The starting design is a nanobody, a single antibody domain of 113 residues, set against an ATPase from the Terrabacteria group of bacteria. It sits on a mostly helical surface, holding on with its three binding loops (CDR1, CDR2 and CDR3) and part of its framework.

Target sequence: MQNTMEEQHIVGKTKDRGFQIGVRKTFPISLEQAWKLIVSPEGIRLWLGDVDDFYLVKGHIYQTRDGASGKVGVVNFRENIRLTWQPPQWSQASTIQVRVIPSRNKTVIGFHQEQLAGPLEREQMRQRWARVLDELQALL

Starting nanobody sequence: DVQLVESGGGLVQPGGSLRLSCAASESIAGIKYLAWYRQGPGEQRELVAVIKIDGSTKYADSVKGRFTISRDNAKNMVYLLMSNLRPEDTAVYYCNRIGYTPWGQGTQVTVSS

The predicted pose of the binder on its target:
């Protein structure tokens, strides 16, 4: 009987994208209000990090004050944002996606992150996205 | 950059009260969101209270009805009045603008019987 660890199926890993995580929350606001919150200077500082001179435009390269860096890849008005994100201690970049999704008279805000190096990074980001969603609600 | 320095922490009995102060190095009159956070032993930093530029406030459910955040733009101060303190309120308390780094040293609040 094998009672040591067998190779476990790694939850949240895919062949093409490494480890992934998604966290979402429904907000009692319109799609327009949710988008404005997400792209506001305060919103961006909460979910992306403390940046100066950040422009939400495809191709913009940014660095946060705590040293994370990346590039804006996709900006679809009132739909989603995709950008790369790599803190200085990580060996590889990840990809963050922020979505705003209408749901009846409310809006879902979701964060999805791909290319995480392992389950520890996935859990760290799960906790961060949950906290970010709570803090975004406090700005309402 | 606005520097924010916390003070006023200390040891207090359960049920007691304490007022924390946060002194800003520059004018806070134009700052849209000012907040108190706390971090208990072995815990992540959590948002406790927010005060907006228009004076409206928001509170974490765990402190609602017991804590009051206020701002004095003339003195460049932010306050957290804590009442009916409980052991689970024991933490280092931090003042900051929403979304900004770095964090100050914080001020320790200890609630013990």
């Amino acid at each position: 009987m094998q009672n040591t660890m067998e190779e476990q199926h790694i939850v949240g890993k895919t062949k093409d994208r490494g480890f992934q995580i998604g966290v979402r929350k429904t907000f009692p606001i319109s799609l327009e209000q949710a988008w404005k919150l997400i792209v506001s200077p305060e919103g961006i500082r909460l979910w992306l990090g403390d940046v100066d001179d950040f422009y939400l435009v495809k191709g913009h390269i940014y660095q946060t004050r705590d040293g994370a860096s990346g590039k804006v890849g996709v900006v679809n008005f009132r739909e989603n944002i995709r950008l790369t994100w790599q803190p200085p201690q990580w060996s590889q970049a990840s990809t963050i996606q922020v979505r705003v999704i209408p749901s009846r008279n409310k809006t879902v805000i979701g964060f999805h992150q791909e290319q995480l190096a392992g389950p520890l990074e996935r859990e760290q980001m799960r906790q961060r996205w949950a906290r970010v969603l709570d803090e975004l609600q406090a700005l309402l | 950059d606005v520097q924010l320095v916390e003070s006023g922490g200390g040891l207090v009995q359960p049920g007691g009260s304490l007022r924390l102060s946060c002194a800003a190095s520059e004018s806070i009159a134009g700052i849209k969101y000012l907040a108190w956070y706390r971090q208990g032993p072995g815990e992540q930093r959590e948002l406790v209270a927010v005060i907006k530029i228009d004076g409206s406030t928001k509170y974490a459910d765990s402190v609602k009805g017991r804590f009051t955040i206020s701002r004095d733009n003339a003195k460049n101060m932010v306050y957290l009045l804590m009442s009916n303190l409980r052991p689970e309120d024991t933490a280092v308390y931090y003042c900051n603008r929403i979304g900004y780094t770095p964090w100050g040293q914080g001020t320790q609040v200890t609630v013990s019987s």

Residues are numbered sequentially along each chain, without an antibody numbering scheme. All structures here are predicted, and every gain or loss in binding is a computer model's judgement of them, not a measurement.

In CDR3, the nanobody's I98 rests against the target's L46 and L139, Y100 lies along the target's R45 and hydrogen-bonds to it, and T101 hydrogen-bonds to the target's D50 through both backbone and side chain. Y33 of CDR1 packs against the target's E42 and L139 and bonds to the backbone of L139. K52 of CDR2 bonds to the backbone of L139 and L140, at the end of the target chain. From the framework, D1 forms a salt bridge with the target's R65, Q44 hydrogen-bonds to its Q127, and L47 leans on its E135.

Each mutant is built on, and compared with, the best design so far, called the template. Changes always refer to nanobody residues.

The first mutant combines K32R in CDR1 with Y100N in CDR3 and is expected to reduce affinity greatly. K32 only grazes the target's E42, whereas Y100 both packs against R45 and bonds to it. The mutant has no reliable predicted pose, so its contacts cannot be read. Asparagine may be too short to cover R45, but the effects of the two changes cannot be separated.

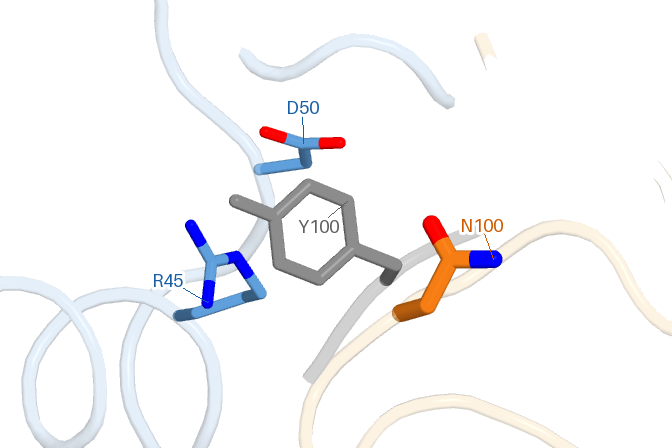
Y100N near the target's R45 and D50, with the old side chain in gray, the new one in orange and target residues in blue. Here and below, any dashes link polar atoms that lie close in one sampled model; only those that persist from model to model count as bonds in the text.

K58V, in CDR2, is also expected to reduce affinity sharply. The lysine just brushes the target's Q137, A138 and L140, and with valine the complex cannot be modelled with confidence. Such light contacts do not explain so large a loss, though a short, branched side chain may lack the reach this position needs.

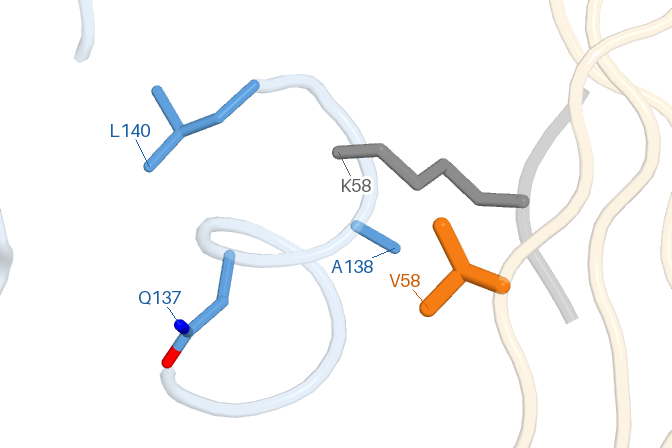
K58V beside the target's Q137, A138 and L140.

For T101R, in CDR3, the prediction is a steep fall in affinity. Threonine hydrogen-bonds to the target's D50, and arginine might seem a natural partner for that acid, yet no dependable pose emerges. One possibility is that the long, positive side chain sits poorly so near the target's R65.

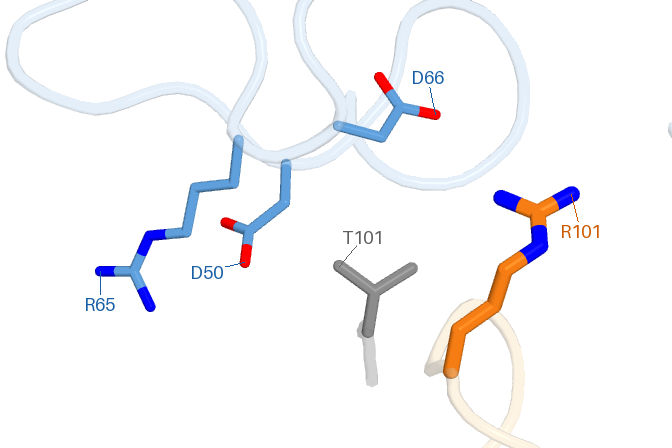
T101R with the target's D50, R65 and D66.

G99V adds a side chain to CDR3 and is expected to lower affinity by a wide margin. The glycine makes only faint contact with the target's R45, L46 and D50, and the mutant cannot be placed with confidence. Valine branches right next to the backbone, which may distort the loop.

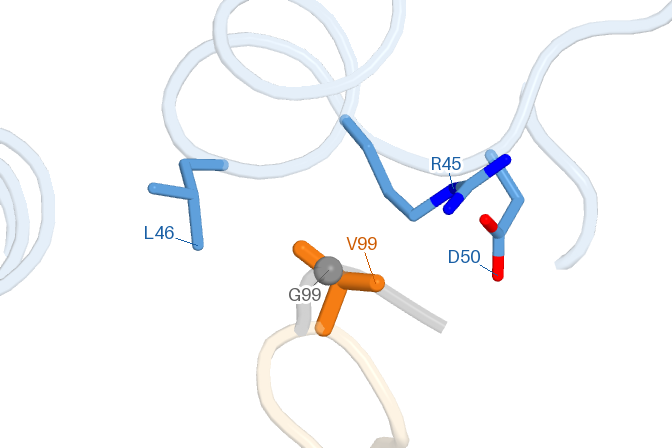
G99V among the target's R45, L46 and D50.

Together, Y33R in CDR1 and Y100H in CDR3 are expected to reduce affinity. R33 keeps the tyrosine's contacts with the target's L139 but no longer packs against E42, while H100 loses the hydrogen bond to R45 and hardly reaches it. The nanobody's Q44 and L47 find new contacts, but K52 and I98 let go of L139, and T101 loses its backbone bond to D50. Extra framework contact apparently cannot make up for a looser grip by the loops, whichever change is responsible.

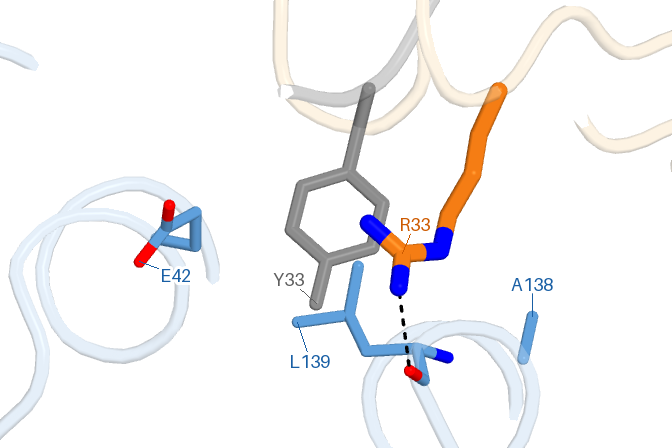
Y33R against the target's E42, A138 and L139.

A large loss of affinity is predicted for K52T, in CDR2. The lysine hydrogen-bonds to the backbone of the target's L139 and L140, and the mutant yields no trustworthy pose. Threonine is probably too short to make those bonds, and it lacks the positive charge that suits backbone oxygens.

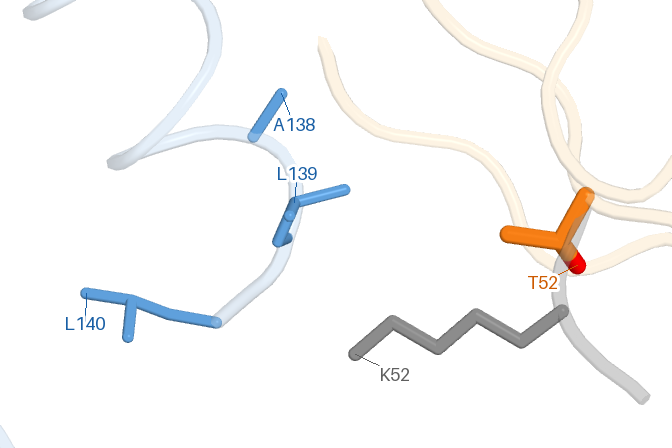
K52T near the target's A138, L139 and L140.

T101A is expected to weaken binding severely. Alanine has no hydroxyl to offer the target's D50, and the position of the nanobody becomes uncertain. Since this change adds no bulk, the likelier cause is the removal of a polar group that helps secure CDR3.

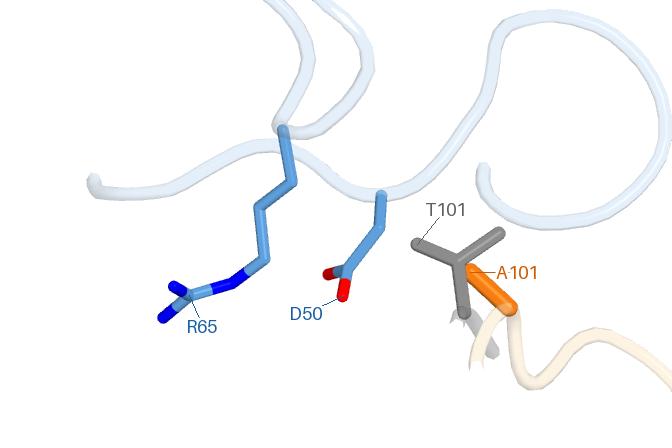
T101A beside the target's D50 and R65.

Y33F is expected to leave affinity about the same, and the template is kept. Phenylalanine gives up the hydrogen bond to the backbone of the target's L139 but still packs against E42 and L139. This comparison isolates the hydroxyl, and suggests that the ring does most of the work.

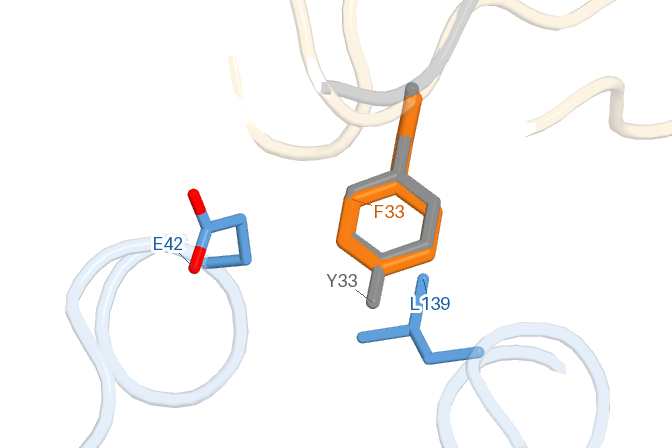
Y33F against the target's E42 and L139.

Pairing K32G in CDR1 with I98V in CDR3 is expected to reduce affinity. K32 has only its slight contact with the target's E42 to lose, while I98 fits against L46 and L139. Valine might fill that hydrophobic patch less well, or glycine might loosen CDR1. With two changes and no reliable pose, the cause stays open.

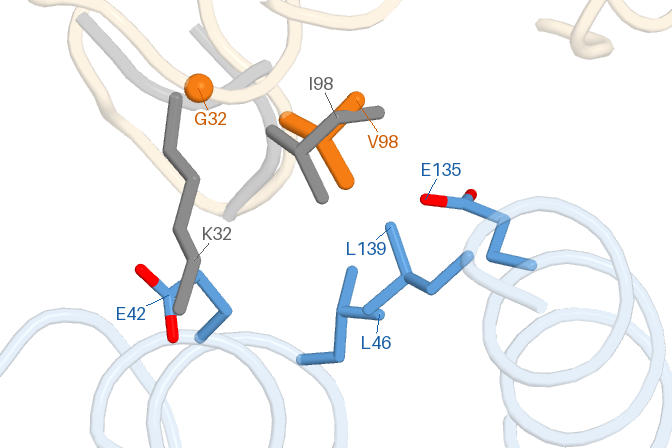
I98V and K32G with the target's E42, L46, E135 and L139.

With T101F, predicted affinity drops far below that of the template. The threonine's hydrogen bonds to the target's D50 give way to an unresolved interface. Like alanine, phenylalanine has no polar group on its side chain, and its ring is probably a poor match for this charged patch.

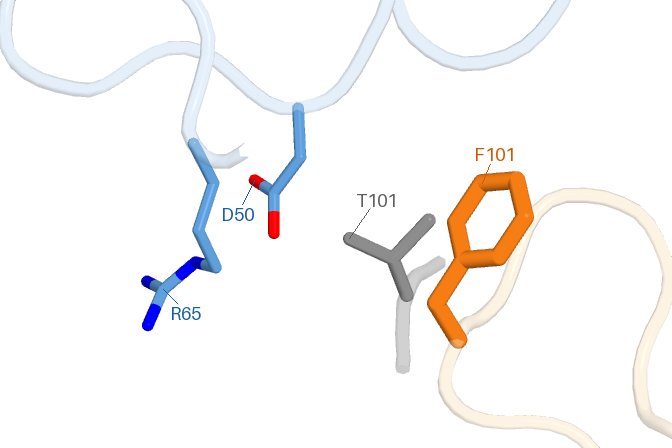
T101F near the target's D50 and R65.

K58F is expected to enhance affinity, and this mutant becomes the template. Where lysine only skimmed the target's Q137, A138 and L140, phenylalanine packs against A138. Alanine's small side chain leaves room for a flat ring to lie on the helix. Given the result with valine, the gain seems to need reach and shape as well as hydrophobicity.

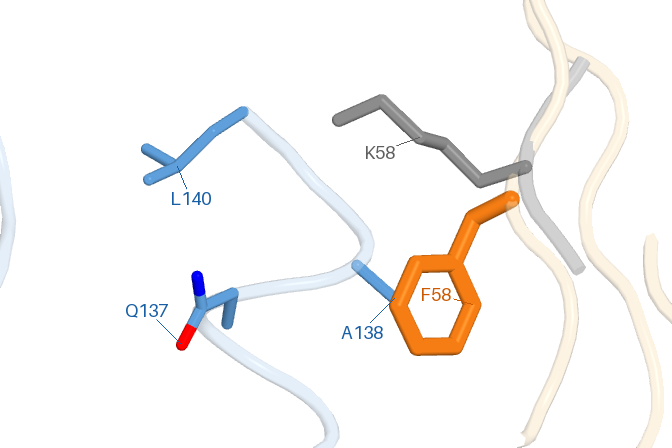
K58F beside the target's Q137, A138 and L140.

On this new template, Y100R is expected to enhance affinity greatly, and it is carried forward with F58. Arginine loses the tyrosine's hydrogen bond to the target's R45 but still packs against that residue, and it adds a salt bridge to D50. The rest of CDR3 engages more closely too: the backbones of R97 and I98 now bond to R45, and I98 also packs against E42. These gains appear to outweigh both the positive charges nearby, on the target's R45 and R65, and the loss of the bond from the nanobody's Q44 to Q127.

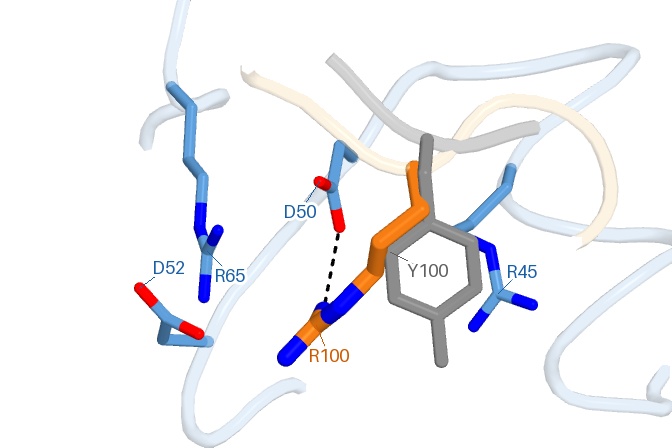
Y100R among the target's R45, D50, D52 and R65.

I98Y is expected to cut affinity drastically. In the template, isoleucine nestles among the target's E42, L46 and L139 while its backbone bonds to R45. No convincing pose is found with tyrosine, whose larger, rigid ring probably does not fit the same space.

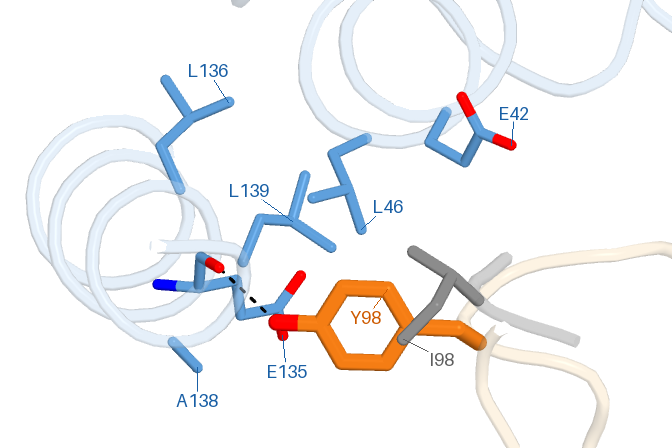
I98Y surrounded by the target's E42, L46, E135, L136, A138 and L139.

The conservative change T101S is expected to reduce affinity. In the current template, threonine packs against the target's D50 and bonds to it, while its backbone bonds to both D50 and R65. Serine keeps the hydroxyl yet scarcely meets D50. The salt bridge from the nanobody's D1 to R65 also goes, as do Y33's packing on E42 and R97's bond to R45, although framework residues Y37 and Q44 gain contacts. A hydroxyl alone seems insufficient, perhaps because the side chain must also pack to steady the loop.

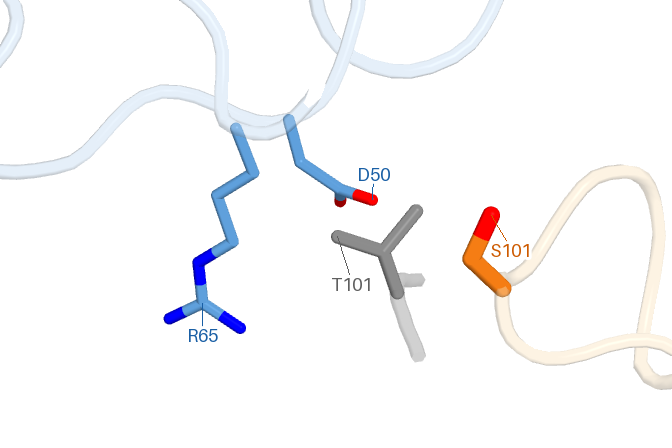
T101S beside the target's D50 and R65.

G99Y and T101Q, made together in CDR3, are expected to enhance affinity, and both enter the template. Where glycine offered almost no contact, Y99 packs against the target's R45, L46 and E135 and hydrogen-bonds to E135. Unlike valine, tyrosine branches farther from the backbone and can reach across to both helices. Q101 gives up the threonine's side-chain contacts with D50, but keeps the backbone bonds to D50 and R65 and packs against R65. Meanwhile, I98 loses contact with L46, and the nanobody's R97 comes near the like charge of R45. Neither change is tested alone, so the gain belongs to the pair.

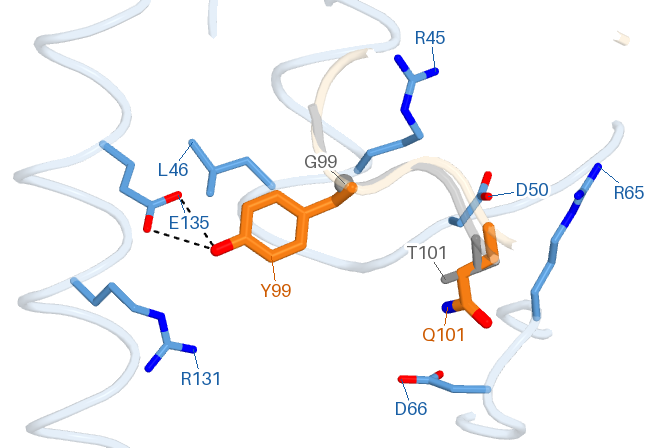
T101Q and G99Y with the target's R45, L46, D50, R65, D66, R131 and E135.

Y99E is expected to reduce affinity heavily. It removes the ring that packs against the target's R45, L46 and E135, along with the hydrogen bond to E135, and leaves no credible pose. Glutamate could in principle pair with R45, but it would probably put a negative charge close to E135 and cover L46 poorly.

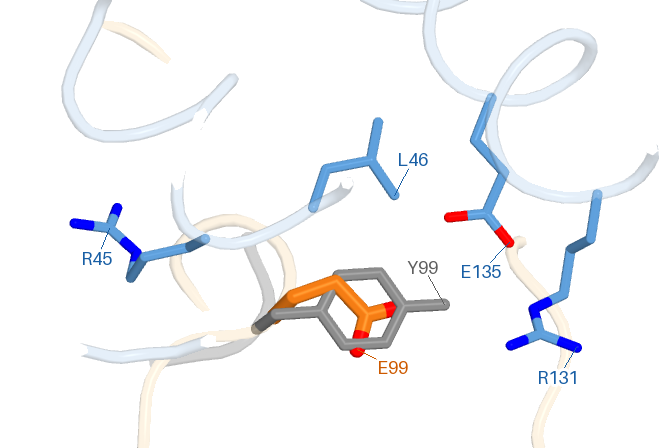
Y99E, laid onto the template's pose, with the target's R45, L46, R131 and E135.

The best design overall carries K58F, G99Y, Y100R and T101Q. Its interface is modelled with confidence, and it is expected to bind far more strongly than the starting nanobody.

Final nanobody sequence: DVQLVESGGGLVQPGGSLRLSCAASESIAGIKYLAWYRQGPGEQRELVAVIKIDGSTFYADSVKGRFTISRDNAKNMVYLLMSNLRPEDTAVYYCNRIYRQPWGQGTQVTVSS

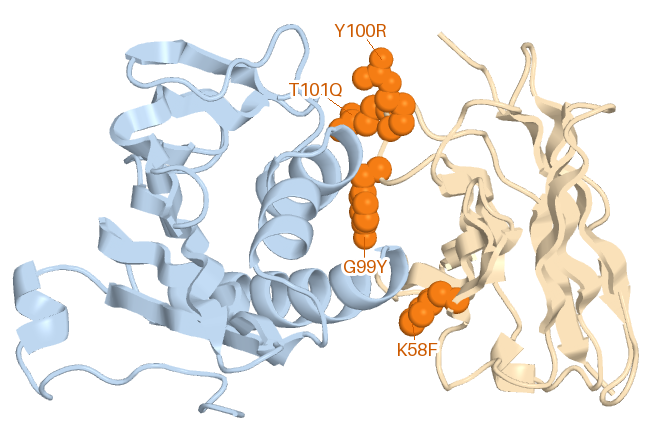
The whole final complex, with the target in pale blue, the nanobody in pale orange and the side chains that differ from the start as orange spheres.

The predictions favor a binder whose CDR3 covers the target's L46 and L139 while meeting the charged residues around them. Position 98 suits isoleucine, with tyrosine apparently too large. Position 99 suits a tyrosine that reaches L46 and bonds to E135, rather than valine or glutamate. At 100, arginine gives the largest predicted step forward, lying along R45 and pairing with D50. Position 101 favors a neutral, polar side chain that also packs, either threonine or, alongside Y99, glutamine, with its backbone bonded to D50 and R65. Alanine, serine, phenylalanine and arginine all fare worse there.

Near the end of the target chain, the predictions favor an aromatic ring at 33 against E42 and L139, with or without a hydroxyl, a lysine at 52 to reach the backbone of L140, and a phenylalanine at 58 over A138. Short, branched side chains are best avoided at 52 and 58, as are changes that trade the grip of the loops for extra framework contact.